User: The target is a glyoxalase-like domain-containing protein from Mycobacteriales: MAGISARRVVVALDCPNARELAEFYASMLGWRIHDGENPDWVDVLPPEGESGALALACQTVPDFRAPTWPDGPVPTQVHLDFHVNSIADAEPTVLAAVARRHDHQPSQDGRFVVYLDPVGHPFCLCEE

The starting antibody Fv, numbered sequentially along each chain, is: VH: QVQLQESGPGLVKPSETLSLTCSISGVSSSNYLVSWIRQSPGKGLEWIGYIFNTGIAFYNPSLKSRLTISVDTSKNQFSLKITSVTAADTAVYYCASSELDYGRQLEYWGQGTPVTVSS VL: EIVLTQSPATLSVSPGGRASLSCRASQSVLFFLSWYQQKPGQAPRLVIYGASNRATDISPRFSGSRSGTDFNLTISRMQSGDFAVYFCQQMFKGTLTFGQGTKLEIK

The two are predicted to dock like this:
Amino acid sequence: MAGISARRVVVALDCPNARELAEFYASMLGWRIHDGENPDWVDVLPPEGESGALALACQTVPDFRAPTWPDGPVPTQVHLDFHVNSIADAEPTVLAAVARRHDHQPSQDGRFVVYLDPVGHPFCLCEE
Amino acid sequence: QVQLQESGPGLVKPSETLSLTCSISGVSSSNYLVSWIRQSPGKGLEWIGYIFNTGIAFYNPSLKSRLTISVDTSKNQFSLKITSVTAADTAVYYCASSELDYGRQLEYWGQGTPVTVSS
Amino acid sequence: EIVLTQSPATLSVSPGGRASLSCRASQSVLFFLSWYQQKPGQAPRLVIYGASNRATDISPRFSGSRSGTDFNLTISRMQSGDFAVYFCQQMFKGTLTFGQGTKLEIK
């Protein structure tokens, strides 16, 4: 049985302000922002001329609550992993975009590092 | 509660190296940064550079060629060196820190240490 | 490079009055804009962070706001301890920049 023929997969991140979070991911990744008619939904697209099946979006939701991973009342359900050639080479850009390292780092050999985006979503940089 | 203390010589001769240390205590987070800032007499605040406790640093481009900023996390000490100083480097030098919650506010400041560049 | 431009350079306000200080960023800094108060002979003191959040022990008479790249600090019912120099500051994209300051003085 063949799967569906999707032209794009969009991962949407809930947040207090769609434009502000979208600006973070666009800055960190070197990606483009696309504003539509709905100000509560902002797309973050790969660079012009690069086609890919994946994009991000940021969605304004009322009463947003940041995940409290690894512990607490708001467990994380989904997160992003960014595979890079070198975490050490990428980390200055991540920090310049105003992400921060998480206080909890499960990897003992440093093969991945957990960060928080500006609204508290955990994400990882991974070296494979 | 976080406390910062600048230390170093108050008088430095022209063309020599200005060298300051910032001691930090009371940090509860494993991720924080320290920024060096100076203020010349009658002027505003000038950013010198900041460094995360991991050693990743960012520098004011106008000063970068003369700067070294480093950290010794085992001693909770942050260092600033500025080479080839001139009278323009005379200022009060501050260290300030952020415990990296949402935003990068400099919540804690040292008292400042005056440095004069004079023969 | 991100430049923060504060206006006015000097603002005279009567005690009990209301002050409005402006800080404009030359490009987006998101909401990562802070305000500091500095009195003569003292280190700066954090007043507002994240554009609109009051720092610990800061009176509700202080409020911050953002409209795009325009940021404002408002102080209502001015008291003697509020007359000082105020700086805005950002730390986005690996730079740390201060505005040039606004001196708030008694009218």

All structures and effects on binding here are computed, not measured.

What happens to binding with heavy-chain F52R plus light-chain F31Y and F92T? These phenylalanines touch target Leu95, Glu20 and the Ala97–Val98 pair, respectively.

Reply: Predicted binding gets far weaker, and no reliable pose emerges. Putting polar side chains against nonpolar target residues may be the cost.

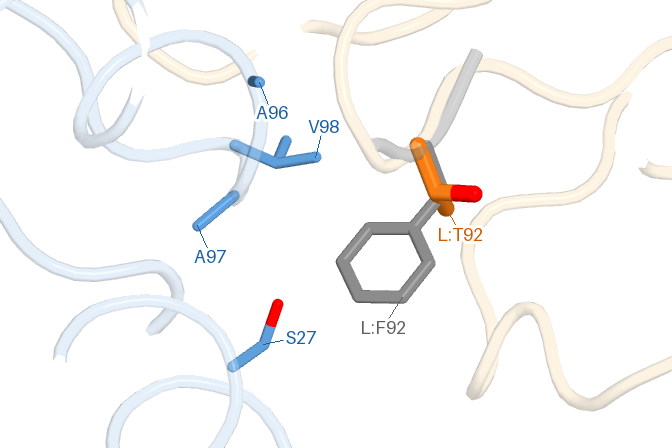
Light-chain F92T is overlaid on the earlier pose near target Ala97 and Val98, with the old side chain gray, the new orange and target residues blue. These views use one predicted model apiece and draw its polar contacts as dashes; the discussion ignores those that don't recur across predictions.

User: Would you expect heavy-chain S30N, F52L and R104L to loosen the hold? Ser30 hydrogen-bonds to target Asp103 and Phe52 touches target Leu95. Arg104 bonds to the target backbone at Leu95 and Ala99 and rests against Val98.

Reply: Yes, the modelled hold loosens greatly, leaving the placement uncertain. Leucine cannot replace arginine's side-chain hydrogen bonds, which may contribute.

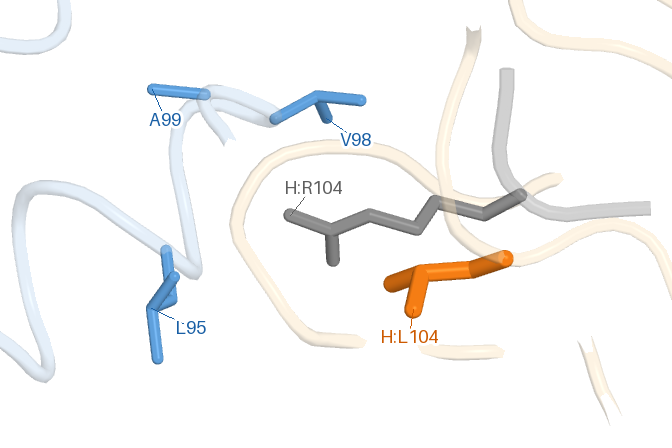
Heavy-chain R104L is overlaid on the earlier pose beside target Leu95, Val98 and Ala99.

User: Would heavy-chain R104W with light-chain F31H disrupt binding? They replace that same arginine and the ring against target Glu20.

Reply: Yes, severe disruption is predicted, with no dependable structure. Tryptophan may be too bulky to fit against the target backbone.

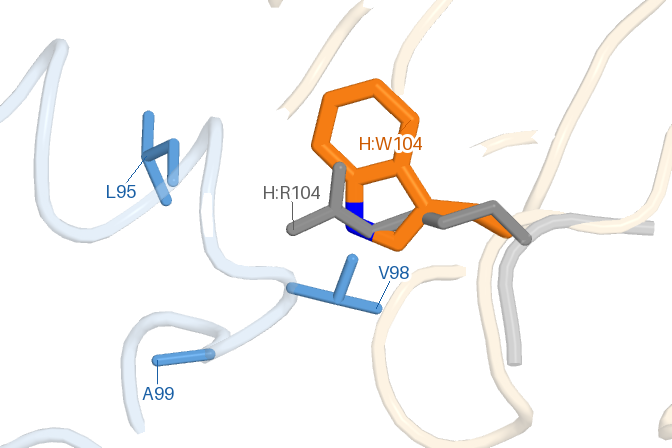
Heavy-chain R104W is superimposed on the earlier pose near target Leu95, Val98 and Ala99.

User: What if we go with heavy-chain D101Q and R104H? Asp101 only grazes target Arg100, while Arg104 makes those backbone bonds.

Reply: Predicted binding improves, and this mutant replaces the starting design as the incumbent. Heavy-chain Gln101 bonds through its backbone to target Arg100, and His104 keeps the contact with target Val98 and the bond to Ala99. A compact hydrogen-bonding ring may suit this spot, though either mutation could explain the gain.

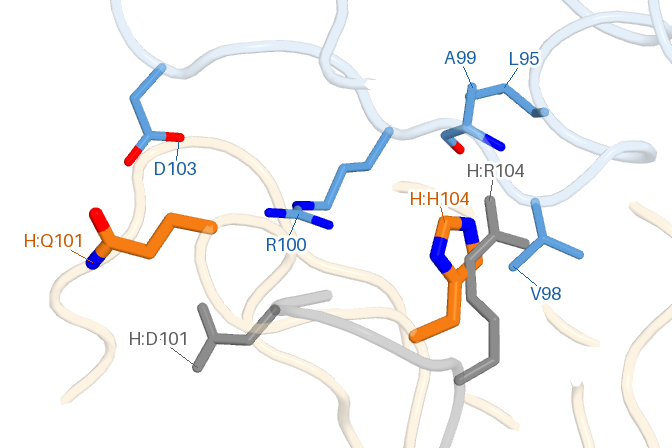
Heavy-chain R104H and D101Q appear with target Val98, Ala99 and Arg100.

User: Would heavy-chain N31D and F52I loosen the incumbent's hold? Asn31 lies against target Arg101 and hydrogen-bonds to His102 and Asp103, while Phe52 covers target Leu95.

Reply: Yes, it is expected to loosen sharply, and the pose is unresolved. Aspartate loses asparagine's hydrogen-bond donor and may repel target Asp103.

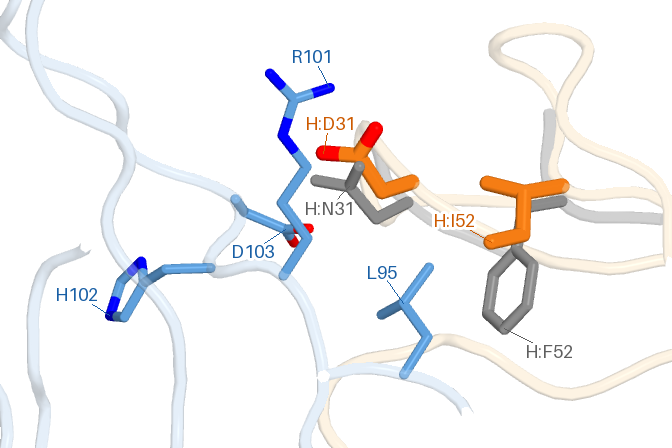
Heavy-chain N31D and F52I are overlaid on the earlier pose near target Leu95, Arg101 and Asp103.

User: Would heavy-chain N31P and F52L, at those same contacts, disrupt binding alongside light-chain L30A? That leucine touches target Glu23.

Reply: Yes, computed binding suffers badly, with no trustworthy placement. Proline removes a backbone donor, and the two smaller side chains probably give up packing.

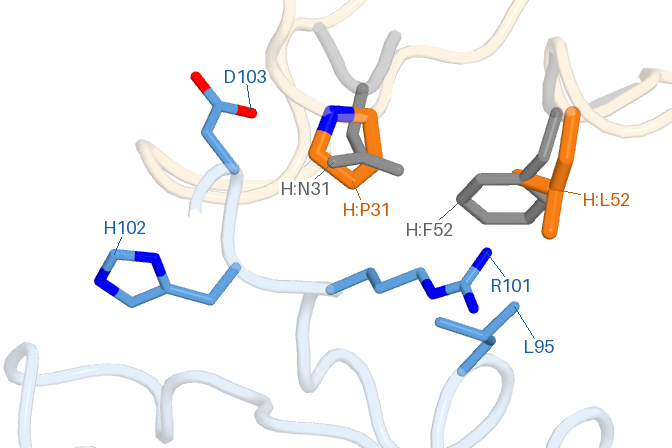
Heavy-chain N31P and F52L are superimposed on the earlier pose beside target Leu95, His102 and Asp103.

User: What happens with heavy-chain N31E, T54N and L100Y? Asn31 contacts target Arg101 through Asp103, Thr54 touches target Arg101, and Leu100's backbone bonds to target Arg100.

Reply: Predicted binding is roughly unchanged, so the incumbent stays. Heavy-chain Glu31 bonds through its backbone to target Arg100 and Asp103 but loses the His102 bond. Heavy-chain Asn54 only brushes the target, Tyr100 keeps the backbone bond, and Gln101 and Tyr102 reach target Leu116. Gains and losses may cancel.

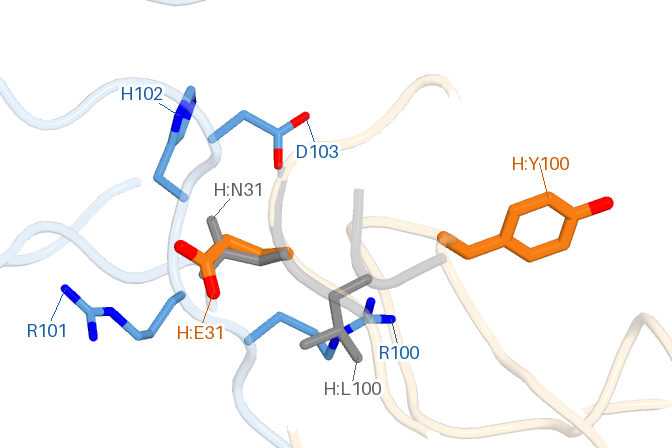
Heavy-chain N31E and L100Y are shown with target Arg100 through Asp103.

User: Would you expect heavy-chain N31Y and H104F with light-chain F31R to loosen the hold? Asn31 has those same contacts, His104 meets target Val98 and Ala99, and Phe31 meets target Glu20 and Pro118.

Reply: Yes, the predicted hold is far looser, with no settled pose. One possible cause is that phenylalanine lacks histidine's donor for the target Ala99 backbone.

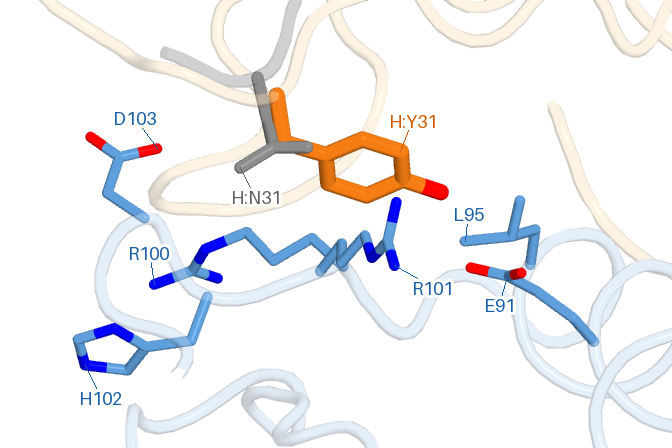
Heavy-chain N31Y is overlaid on the earlier pose near target Arg101, His102 and Asp103.

User: Would heavy-chain N31E and T54N disrupt binding if paired with light-chain L96A? The first two positions touch target Arg101, while the leucine has no steady target contact.

Reply: No, they enhance predicted binding, making this mutant the incumbent. Heavy-chain Glu31 forms a salt bridge with target Arg101, and Asn54 hydrogen-bonds to target Glu91. These pairings plausibly help, but the same two mutations brought no gain alongside heavy-chain L100Y. Light-chain Ala96 makes no lasting contact, so any contribution from it is unexplained.

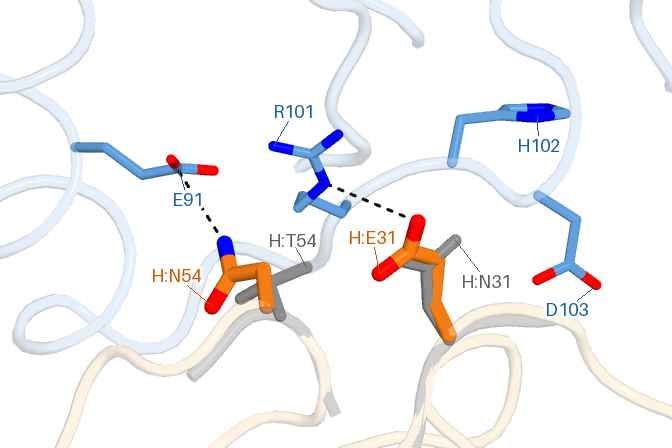
Heavy-chain N31E and T54N appear with target Glu91, Arg101 and Asp103.

User: What happens with heavy-chain E31N and H104K plus light-chain K93G? Glu31 makes that salt bridge, His104 bonds to target Ala99, and Lys93 pairs backbone to backbone with target Ala96.

Reply: Modelled binding gets much weaker, and the new contacts are uncertain. Asparagine was tolerated earlier, so the flexibility of the new lysine and glycine may matter more than the lost bridge.

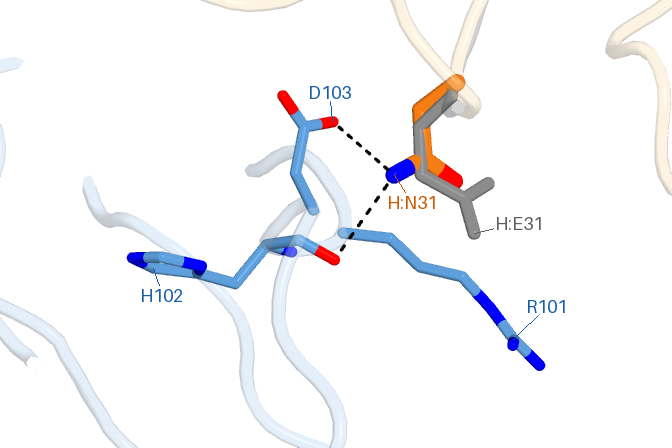
Heavy-chain E31N is shown beside target Arg101, His102 and Asp103.

User: Would heavy-chain E31D and N54P with light-chain L30F loosen the hold? The current residues engage target Arg101, Glu91 and Glu23, respectively.

Reply: Yes, a large loss is predicted, without a credible pose. Aspartate may fall short of target Arg101, and proline cannot donate a hydrogen bond to target Glu91.

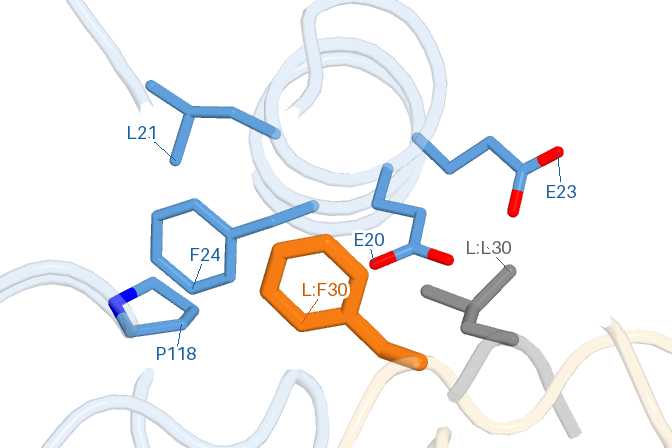
Light-chain L30F appears near target Glu20, Glu23 and Phe24.

User: Would heavy-chain G103N and light-chain F31Y disrupt binding? Gly103 skims target Arg100, and Phe31 rests on target Glu20 and Pro118.

Reply: Yes, computed binding drops steeply. Heavy-chain Asn103 and Ser98 gain bonds to target Arg100, while light-chain Tyr31 keeps target Glu20 but loses Pro118. These contacts hardly explain so large a drop, though replacing glycine might strain the loop.

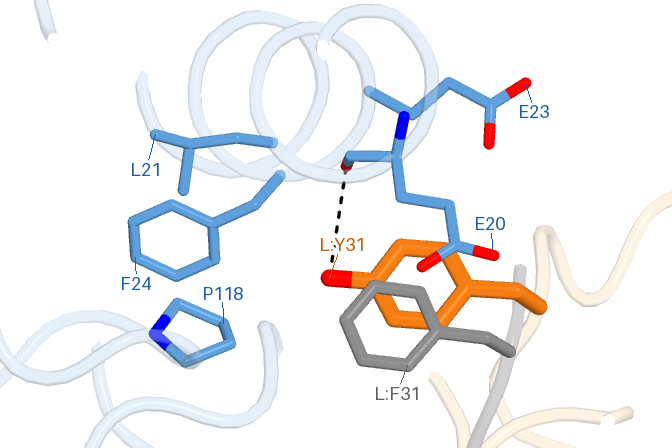
Light-chain F31Y is shown with target Glu20, Glu23 and Pro118.

User: What if we go with heavy-chain S29Y and I56R? Ser29 hydrogen-bonds to target Asp103, and Ile56 nestles against target Glu91, Pro92 and Leu95.

Reply: Predicted binding weakens greatly, and no clear arrangement emerges. Tyrosine may crowd a small polar site, while arginine may fit poorly on a largely nonpolar patch.

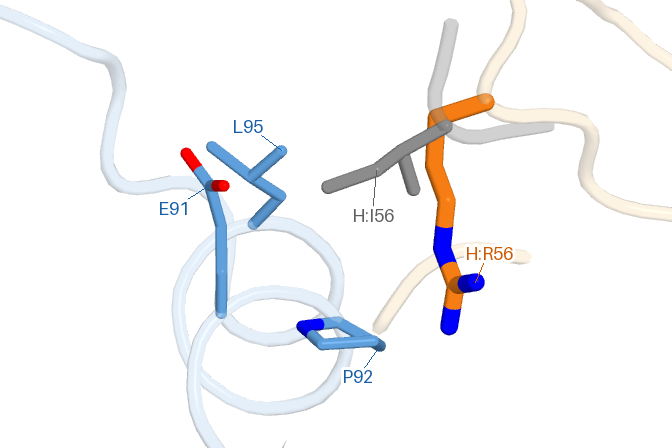
Heavy-chain I56R appears beside target Glu91, Pro92 and Leu95.

User: Would you expect heavy-chain Y32N and L100Y with light-chain A51T to loosen the hold? Only Leu100 has a steady contact, its backbone bond to target Arg100.

Reply: No, the modelled hold tightens, and this mutant becomes the incumbent. Heavy-chain Tyr100 keeps that bond, Asn32 grazes target Arg100, and light-chain Thr51 makes no steady contact. Elsewhere, heavy-chain Glu31 and Ser98 gain bonds to target Arg100 and Gln101 meets target Leu116, while Ser30 loses a bond to target Asp103's backbone. The benefit may come indirectly, from the loops settling differently.

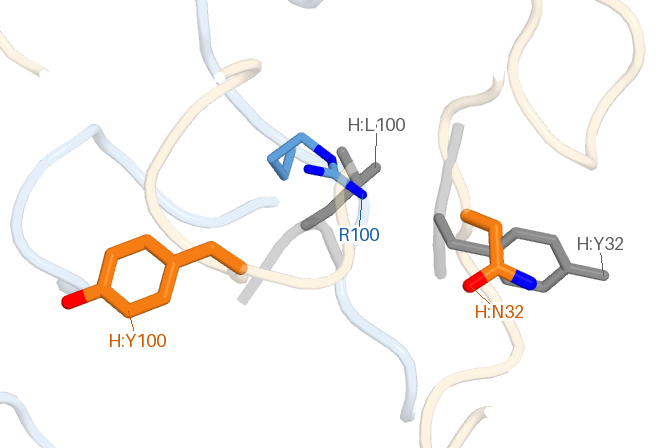
Heavy-chain L100Y and Y32N are shown near target Arg100, with the old binder overlaid on the new pose.

User: Would heavy-chain I56L, F58Y and Y100R disrupt binding? Ile56 touches target Glu91, Pro92 and Leu95, Phe58 covers target Pro92 and Ala96, and Tyr100 bonds to target Arg100.

Reply: Yes, heavy disruption is predicted. Heavy-chain Leu56 retains only target Pro92, Tyr58 trades packing for a bond to that proline's backbone, and the new arginine scarcely reaches target Arg100. Lost packing and charge repulsion are plausible causes.

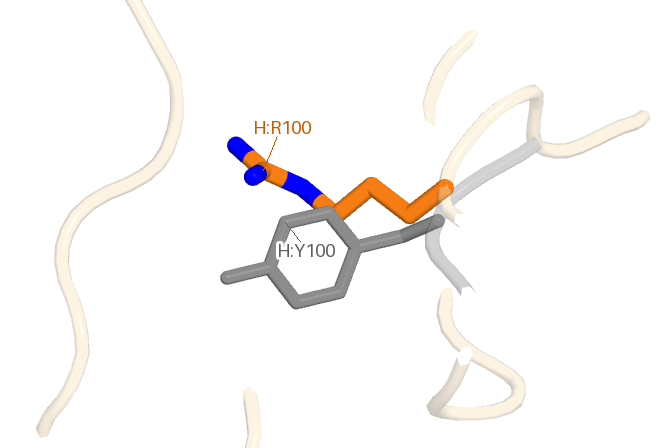
Heavy-chain Y100R is shown with no target residue close enough to draw.

User: Which design is best overall, and what does this target want?

Reply: The incumbent, with heavy-chain N31E, Y32N, T54N, L100Y, D101Q and R104H plus light-chain A51T and L96A, is predicted to bind far better than the start: VH: QVQLQESGPGLVKPSETLSLTCSISGVSSSENLVSWIRQSPGKGLEWIGYIFNNGIAFYNPSLKSRLTISVDTSKNQFSLKITSVTAADTAVYYCASSEYQYGHQLEYWGQGTPVTVSS VL: EIVLTQSPATLSVSPGGRASLSCRASQSVLFFLSWYQQKPGQAPRLVIYGTSNRATDISPRFSGSRSGTDFNLTISRMQSGDFAVYFCQQMFKGTATFGQGTKLEIK

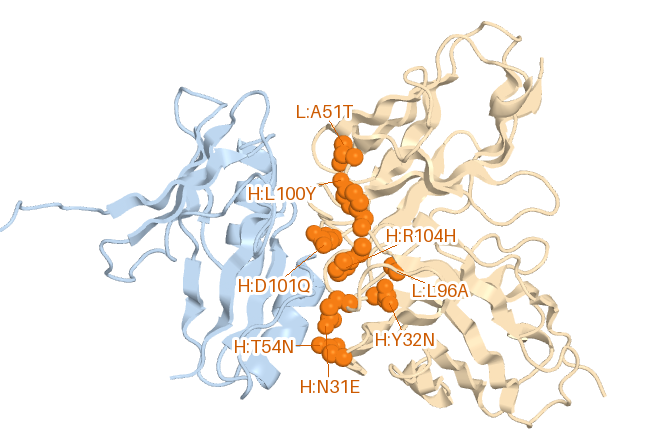
The final complex shows the target pale blue, the binder pale orange and the mutated side chains as orange spheres.

The predictions favor nonpolar packing on target Pro92, Leu95 and Ala96 by heavy-chain Phe52, Ile56 and Phe58, and on target Pro118 by light-chain Phe31 and Phe32. They also favor hydrogen-bonding side chains on the heavy chain: His104 for the target backbone at Leu95 and Ala99, Asn54 for target Glu91, and Ser29 for target Asp103. Target Arg100 is held largely by the backbone of heavy-chain residues 31, 98, 100 and 103, so loop shape probably matters. Heavy-chain Glu31 still lies against target Arg101, though without its salt bridge.

Since mutations always came in groups, individual blame is tentative. Still, the predictions argue against replacing heavy-chain Phe52 or Ile56, or light-chain Leu30 or Phe31. They also disfavor aspartate, proline or tyrosine at heavy-chain 31, and leucine, tryptophan, phenylalanine or lysine at heavy-chain 104.